# Tuning a minibinder against a bacterial aminomethyltransferase

The target is an aminomethyltransferase from Pseudoalteromonas: MTTQVPQLFGSHQNAYTGANEFAQMNDRTIIDVTGSAALPYLQTLISSDVRHLTVPGMGLRCTAKVNDHEIAFELYYFTELAFRIFVDNDIAPALVAALSEGEESHDIDVITRGDLRILALRGDDAFKTVLAEFSLTPGIILTGEQQRYARQAGNVFLTATHLESHKGYELVAKADELAKWQSRFIGLGFSEQAELLV

The starting design is a 79-residue minibinder: MTVIERKTLEYKNELERRGYRVIDVMVLEFPQIKKTLIIFTAFTPEGEGEVITVVVVDEGGILKIKVYKKKVPPEDILQ

Folding the sequences together gives this model.
Amino acid sequence: MTTQVPQLFGSHQNAYTGANEFAQMNDRTIIDVTGSAALPYLQTLISSDVRHLTVPGMGLRCTAKVNDHEIAFELYYFTELAFRIFVDNDIAPALVAALSEGEESHDIDVITRGDLRILALRGDDAFKTVLAEFSLTPGIILTGEQQRYARQAGNVFLTATHLESHKGYELVAKADELAKWQSRFIGLGFSEQAELLV
Amino acid sequence: MTVIERKTLEYKNELERRGYRVIDVMVLEFPQIKKTLIIFTAFTPEGEGEVITVVVVDEGGILKIKVYKKKVPPEDILQ
Repeated sequence: MTTQVPQLFGSHQNAYTGANEFAQMNDRTIIDVTGSAALPYLQTLISSDVRHLTVPGMGLRCTAKVNDHEIAFELYYFTELAFRIFVDNDIAPALVAALSEGEESHDIDVITRGDLRILALRGDDAFKTVLAEFSLTPGIILTGEQQRYARQAGNVFLTATHLESHKGYELVAKADELAKWQSRFIGLGFSEQAELLV
Repeated sequence: MTVIERKTLEYKNELERRGYRVIDVMVLEFPQIKKTLIIFTAFTPEGEGEVITVVVVDEGGILKIKVYKKKVPPEDILQ
């Protein structure tokens, strides 16, 4: 006789309806890799061909094998000398350890960016708001099916994020800069949330 | 105007004087290691299908310049 789990998942999840929302996200660690060997070292860990990234700001969802486990993360290319990684907090220490092994034999620096915070933004008005507030063309921050894109706009590192069922954007900056943007989004009618979920 | 802002403008103007069309400038700071990158993306004078990326690396006041020339698929050109 099998015992049924009292709480079953499935159709009880609420779909996101496009409400204009923002939240500070604390779910990821930001790691910068810079130096003359940044590209060749990262390529030894990452299964995808990183050399196909050709334009500063292009992003890639990729995997690396670390200690017999596959770790997934977001990788943004700026030059062959500089990359930015976003990785879930629970697996970040393993990735940092693997990257930092390269510092012993390669000209790279691995920097955990504890000075940067992530503000997520979504909603039916998010796209037009980001275009207007950052004076961007429509193609710069749109997530294509095959690529992600990021741009440093003044003091803000702006990305198009993959929020499961809806397009989203993330502002990455120091806390005081993000506080200004939180106030601005409230003034534009966005609601503050504790976190943004799928 | 900061030193980085002045250098950014000087390099941008030099690229444009040489016939490149600058379409993007990114300044990436790594204060933990006292390093700054000024990254220019520009179309070459020869055509829109080829870009250069010029990176000015500032490490504690020592400046290095790196140039990368890449073909960019048309769908990746954002302007």

The site consists mostly of β-strands. Target P56 and F78 offer a hydrophobic patch, with polar T79, R151 and Q152 nearby. The binder covers this area with M26 and L28 from its first strand and I39 from its second, while its D24 forms a salt bridge with target R151.

On one flank, binder F30, Q32 and I33 gather around target I111. On the other, the binder's fourth strand meets target T54, V55 and E80.

All structures and binding outcomes here are computer predictions, with nothing measured in the lab. Each round modifies the reference, meaning the best design so far, and is judged against it.

## Round 1: L28K/Q32W

Predicted binding is much weaker with L28K/Q32W. The lysine still reaches target F78 and Q152, but brings a positive charge close to target R84. The loop tryptophan loses glutamine's hydrogen bonds to target R113 and D115. Either replacement could be responsible, and the starting design remains the reference.

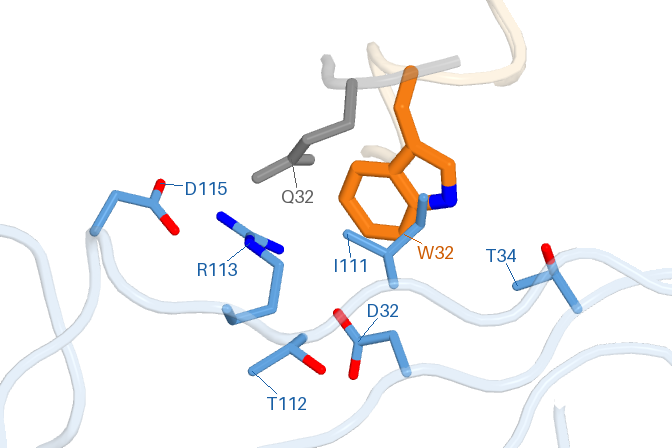
Q32W near target I111, R113 and D115, with the old side chain in gray, the new one in orange and target residues in blue. Only one of the repeated predictions is pictured each time, with dashes for its possible hydrogen bonds; the discussion ignores those that don't recur across predictions.

## Round 2: E75Y/L78Y

E75Y/L78Y is predicted to be neutral and is not kept. Both positions lie in the binder's tail. Position 75 goes from no steady contact to grazing target Q147, while position 78 trades target G139 and I140 for V55. These contacts seem to count for little.

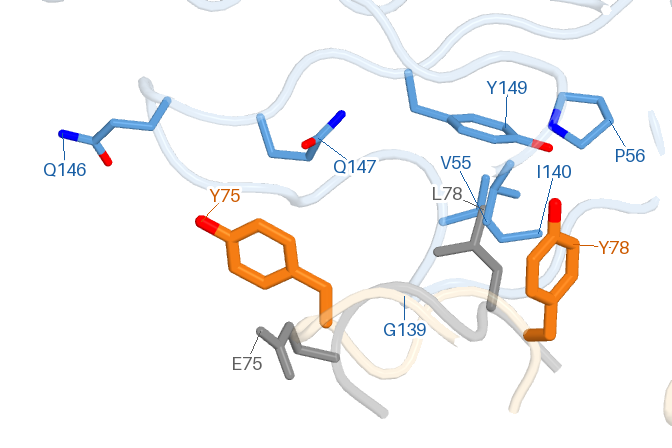
L78Y and E75Y with target V55, G139, I140 and Q147.

## Round 3: Q32S/Y68I

Q32S/Y68I comes out level in the prediction, so the reference stands. Serine gives up the hydrogen bonds to target R113 and D115, suggesting they are dispensable. On the fourth strand, isoleucine rests against target E80 as tyrosine does.

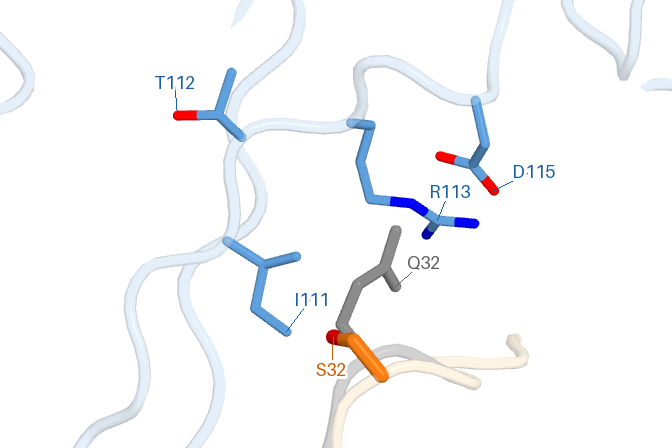
Q32S beside target I111, R113 and D115.

## Round 4: V72D/L78I

With V72D/L78I, predicted binding hardly changes, and neither replacement is kept. Position 72, on the fourth strand, lets go of target V55, and position 78 leaves target G139 and I140. This edge of the interface appears forgiving.

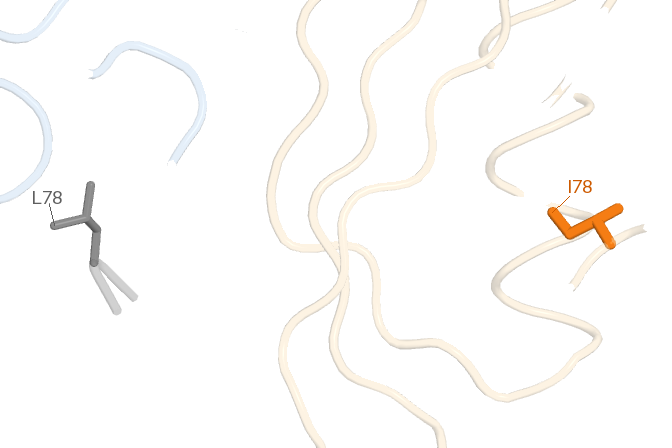
L78I, with the old binder laid onto the new pose and no target residue close enough to draw.

## Round 5: V55I/K70W

V55I/K70W gives stronger predicted binding and becomes the reference. On the third strand, position 55 moves from target T79 to L81. On the fourth, tryptophan gives up lysine's salt bridge to target E80 and hydrogen bond to target Y77. It instead lies along target T79, E80 and L81, hydrogen bonding to the glutamate.

Binder V51 and T53 also gain contact with target P56 and T79, respectively. Better packing may explain the gain, though neither replacement is tested alone.

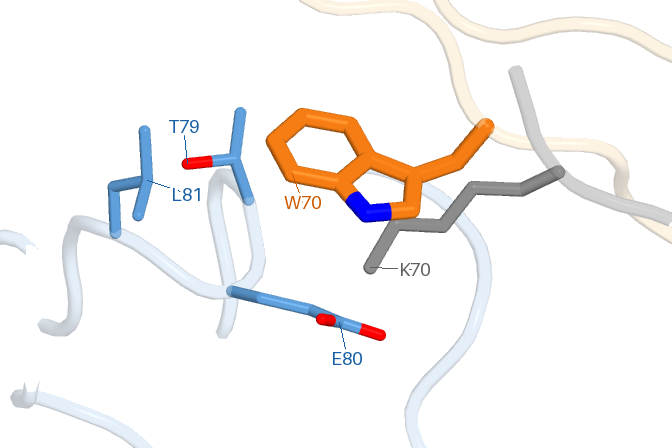
K70W with target T79, E80 and L81, the old binder laid onto the new pose.

## Round 6: M26T/Q79S

M26T/Q79S comes out far behind in the prediction and is dropped. Short, branched threonine reaches target Q152 but no longer P56 or R151, and binder I39 also loses target P56. The terminal serine merely brushes target P138, so lost packing around position 26 is the likelier cause.

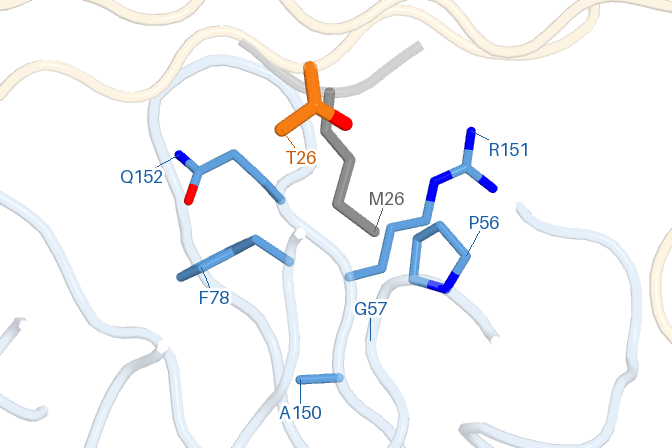
M26T among target P56, F78, R151 and Q152.

## Round 7: M26Q/L78P

M26Q/L78P is predicted to be deleterious, leaving the reference unchanged. Glutamine hydrogen bonds to the backbone of target Q152 but loses target P56, while the tail proline leaves target Y149. The binder shifts, breaking the backbone hydrogen bond from its E29 to target R113 and parting its F30 from target I111. That disturbance may outweigh the new bond.

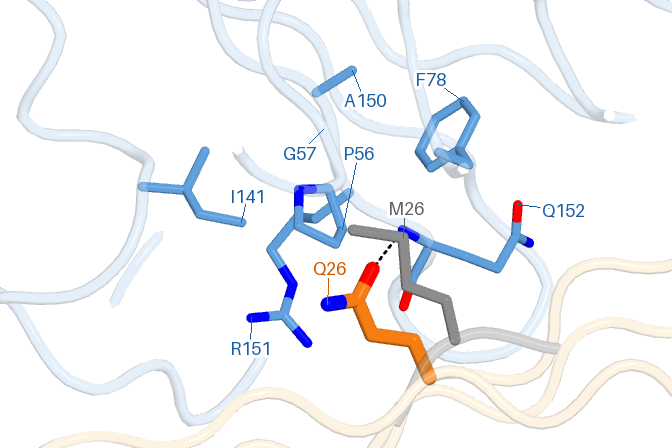
M26Q with target P56, I141, R151 and Q152.

## Round 8: D24W/L28W

Predicted binding is far weaker for D24W/L28W, which is discarded. Binder W24 touches target P56, I141 and R151 but cannot form the salt bridge. Binder W28 keeps target F78 and spreads onto target D32, A82, F83 and R84. The pose shifts, and binder I39 loses the hydrophobic patch, suggesting that the added bulk displaces useful packing.

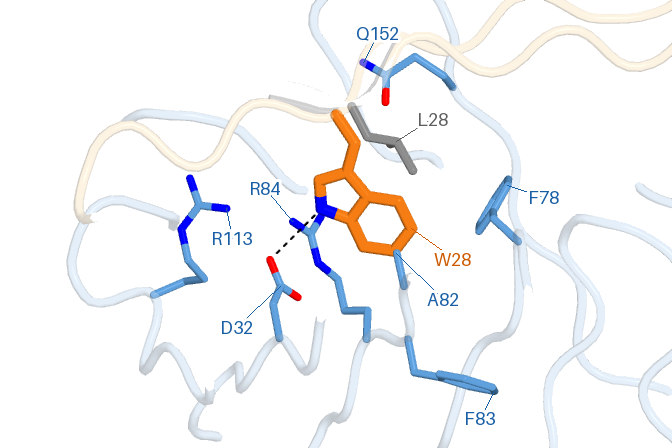
L28W beside target D32, F78, A82, F83 and R84.

## Round 9: L28V/W70K

L28V/W70K comes out ahead in the prediction and becomes the reference, with V55I retained. Valine keeps target F78 while releasing target Q152, and binder F30 gains target A82. The restored lysine trades tryptophan's broader contact for the salt bridge to target E80. A smaller residue at 28 may help the first strand settle, but either replacement could supply the gain.

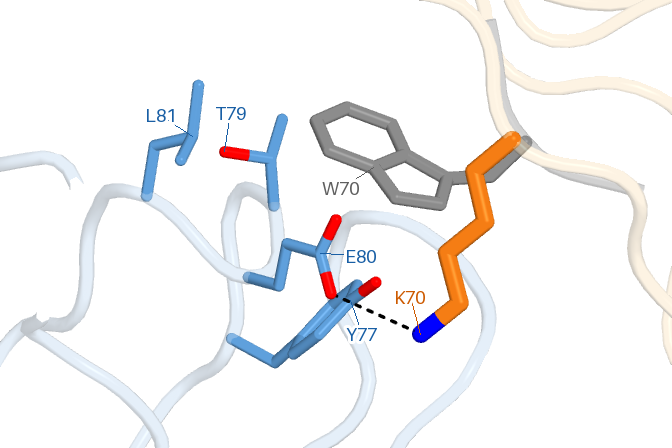
W70K with target Y77, T79, E80 and L81.

## Round 10: M26Q/L78P

On this reference, M26Q/L78P is predicted to be harmless, though it is not adopted. Glutamine exchanges target P56 and F78 for R151 and a hydrogen bond to the Q152 backbone, and proline makes only glancing contacts. Unlike in round 7, the pose holds. The pair's effect seems to depend on what occupies binder positions 28 and 70.

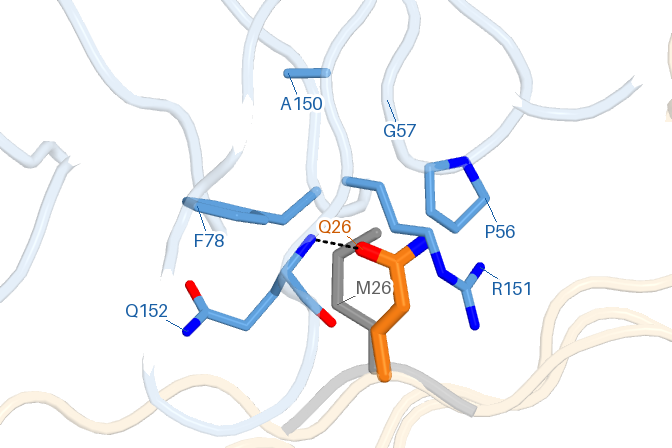
M26Q near target P56, F78, R151 and Q152.

## Round 11: D24G/Q32Y

D24G/Q32Y is predicted to be very harmful and is set aside. Glycine removes the salt bridge to target R151, and tyrosine loses glutamine's contacts with target I111, R113 and D115. Since serine is tolerated at 32, suspicion falls on position 24, where glycine may also loosen the strand. A cost from the bulky tyrosine remains possible.

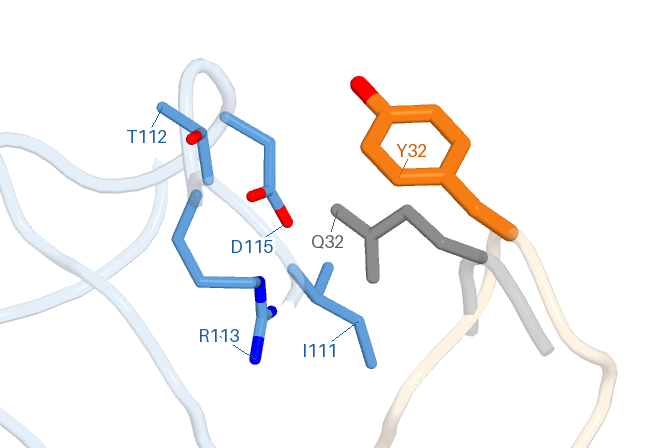
Q32Y with target I111, R113 and D115.

## Round 12: M26Q/D76L

M26Q/D76L leaves predicted binding about the same, and the reference stays. Glutamine again bonds to the backbone of target Q152, perhaps offsetting its lost contact with the hydrophobic patch. In the tail, leucine swaps a hydrogen bond to target T54 for nonpolar contact with target V55.

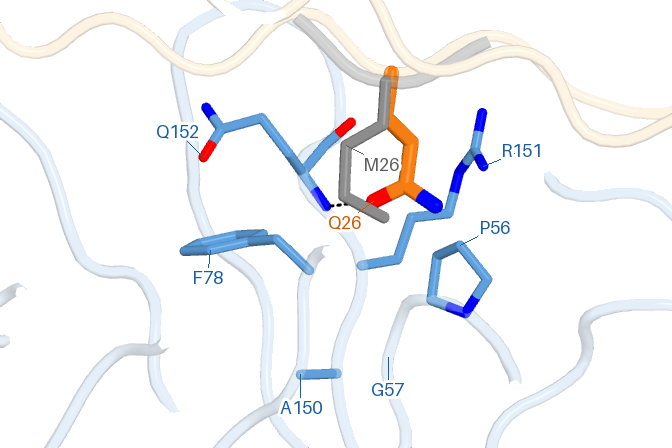
M26Q alongside target P56, F78 and Q152.

## Round 13: I33H/K35N

I33H/K35N falls far behind in the prediction and is not kept. Histidine preserves the loop's contacts with target D109 and I111, but asparagine, on the second strand, loses lysine's hydrogen bond to target T34. Binder E29 and Q32 also lose their hydrogen bonds to target R113, and binder F30 leaves target I111. Together the replacements appear to loosen this flank.

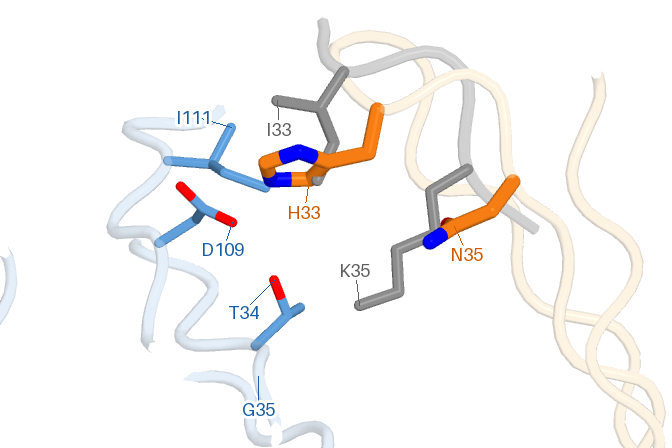
I33H and K35N near target T34, D109 and I111.

## Round 14: T41I/L78P

The prediction for T41I/L78P is neutral, so the reference holds. On the second strand, isoleucine turns a faint touch on target P56 into steady contact, and the tail proline picks up target I140. The extra nonpolar contact brings no evident benefit.

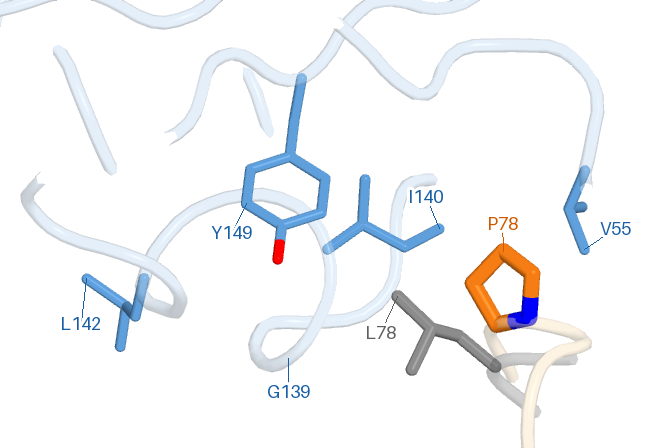
L78P with target V55, I140 and Y149.

## Round 15: K35E/V72Y

K35E/V72Y has weaker predicted binding and is dropped. Tyrosine stays against target T54 and adds a hydrogen bond to target Y77, although binder D76 loses its bond to target T54. Glutamate forfeits the hydrogen bond to target T34. Its negative charge may also suit this flank poorly, given the target's D32 and D109.

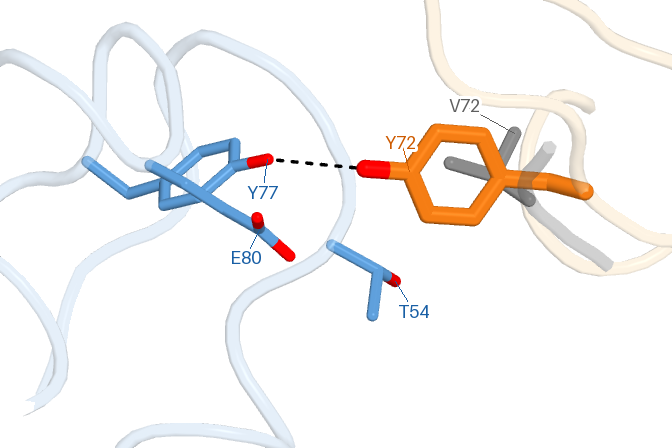
V72Y beside target T54, Y77 and E80.

## Round 16: M26F/D76L

M26F/D76L is predicted to be strongly deleterious and is discarded. Leucine loses the bond to target T54, but is tolerated in round 12, which differs only at position 26. That points to phenylalanine, even though it keeps methionine's partners and adds target G57, R151 and F157. Binder V51 and I55 lose target P56 and L81, respectively, so the rigid ring may push its neighbors out of place.

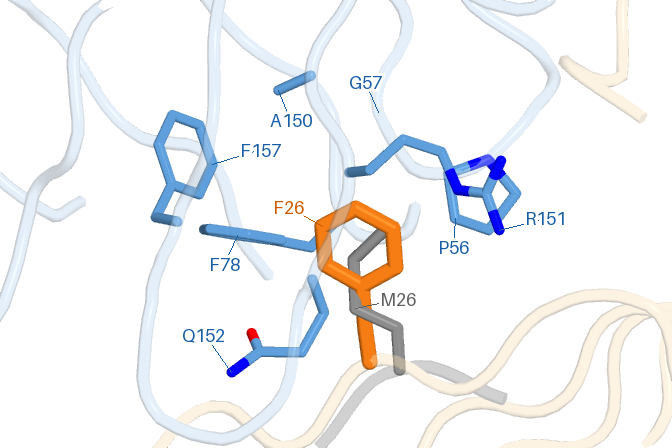
M26F among target P56, G57, F78, R151, Q152 and F157.

## Round 17: K35S/T41W

With K35S/T41W, predicted binding is much weaker, and the reference is unchanged. Serine fails to keep the hydrogen bond to target T34. Tryptophan presses against target P56 and R151, where threonine only skims the surface. The lost bond, crowding or both could be to blame.

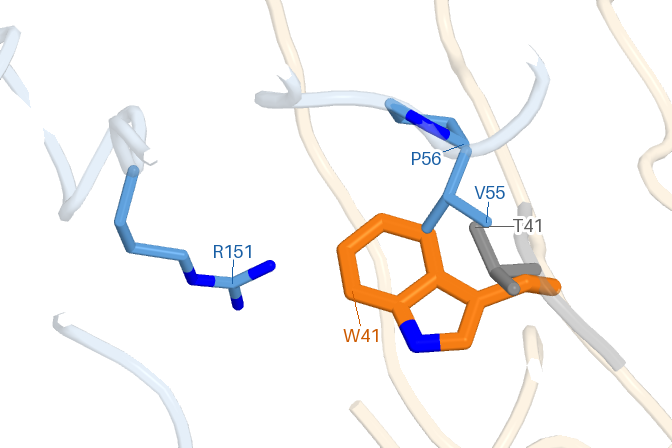
T41W with target V55, P56 and R151.

## The final design

The best design overall comes from round 9: MTVIERKTLEYKNELERRGYRVIDVMVVEFPQIKKTLIIFTAFTPEGEGEVITVIVVDEGGILKIKVYKKKVPPEDILQ

It differs from the start only by L28V/V55I, yet its predicted binding is much stronger, and its interface is modelled with confidence.

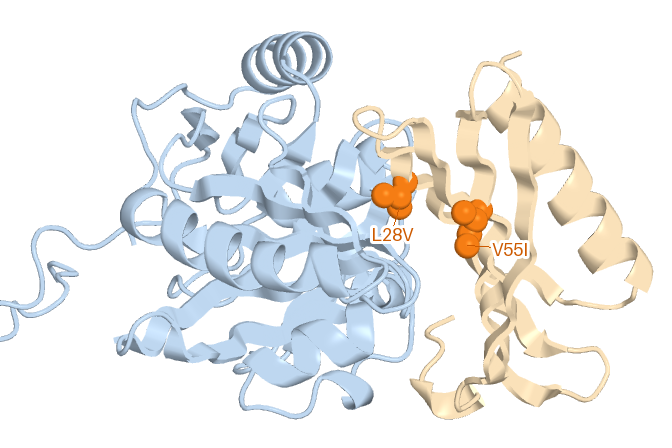
The final complex, with the target in pale blue, the binder in pale orange and side chains that differ from the start as orange spheres.

## What this target wants from a binder

The predictions favor modestly sized hydrophobic side chains at the center: binder M26, V28, I39 and V51 over target P56 and F78, and binder I55 against target L81. Position 26 seems to need length and flexibility. Methionine fits, glutamine is tolerated alongside V28 and K70, and designs with threonine or phenylalanine fare much worse.

Around that center, the favored design pairs binder D24 with target R151, binder K70 with target E80, and binder K35 with target T34. Every variant replacing D24 or K35 falls behind, although each carries a second replacement. Binder F30 and I33 supply nonpolar cover for target I111, while binder E29 holds target R113 through a backbone hydrogen bond.

The tail is permissive, and binder position 32 accepts a small serine. With the caution that replacements come in pairs, the predictions argue against positive charge at 28 and large aromatic rings at 24, 26, 28, 32 or 41. They favor a close fit across the strands that leaves the surrounding polar contacts intact.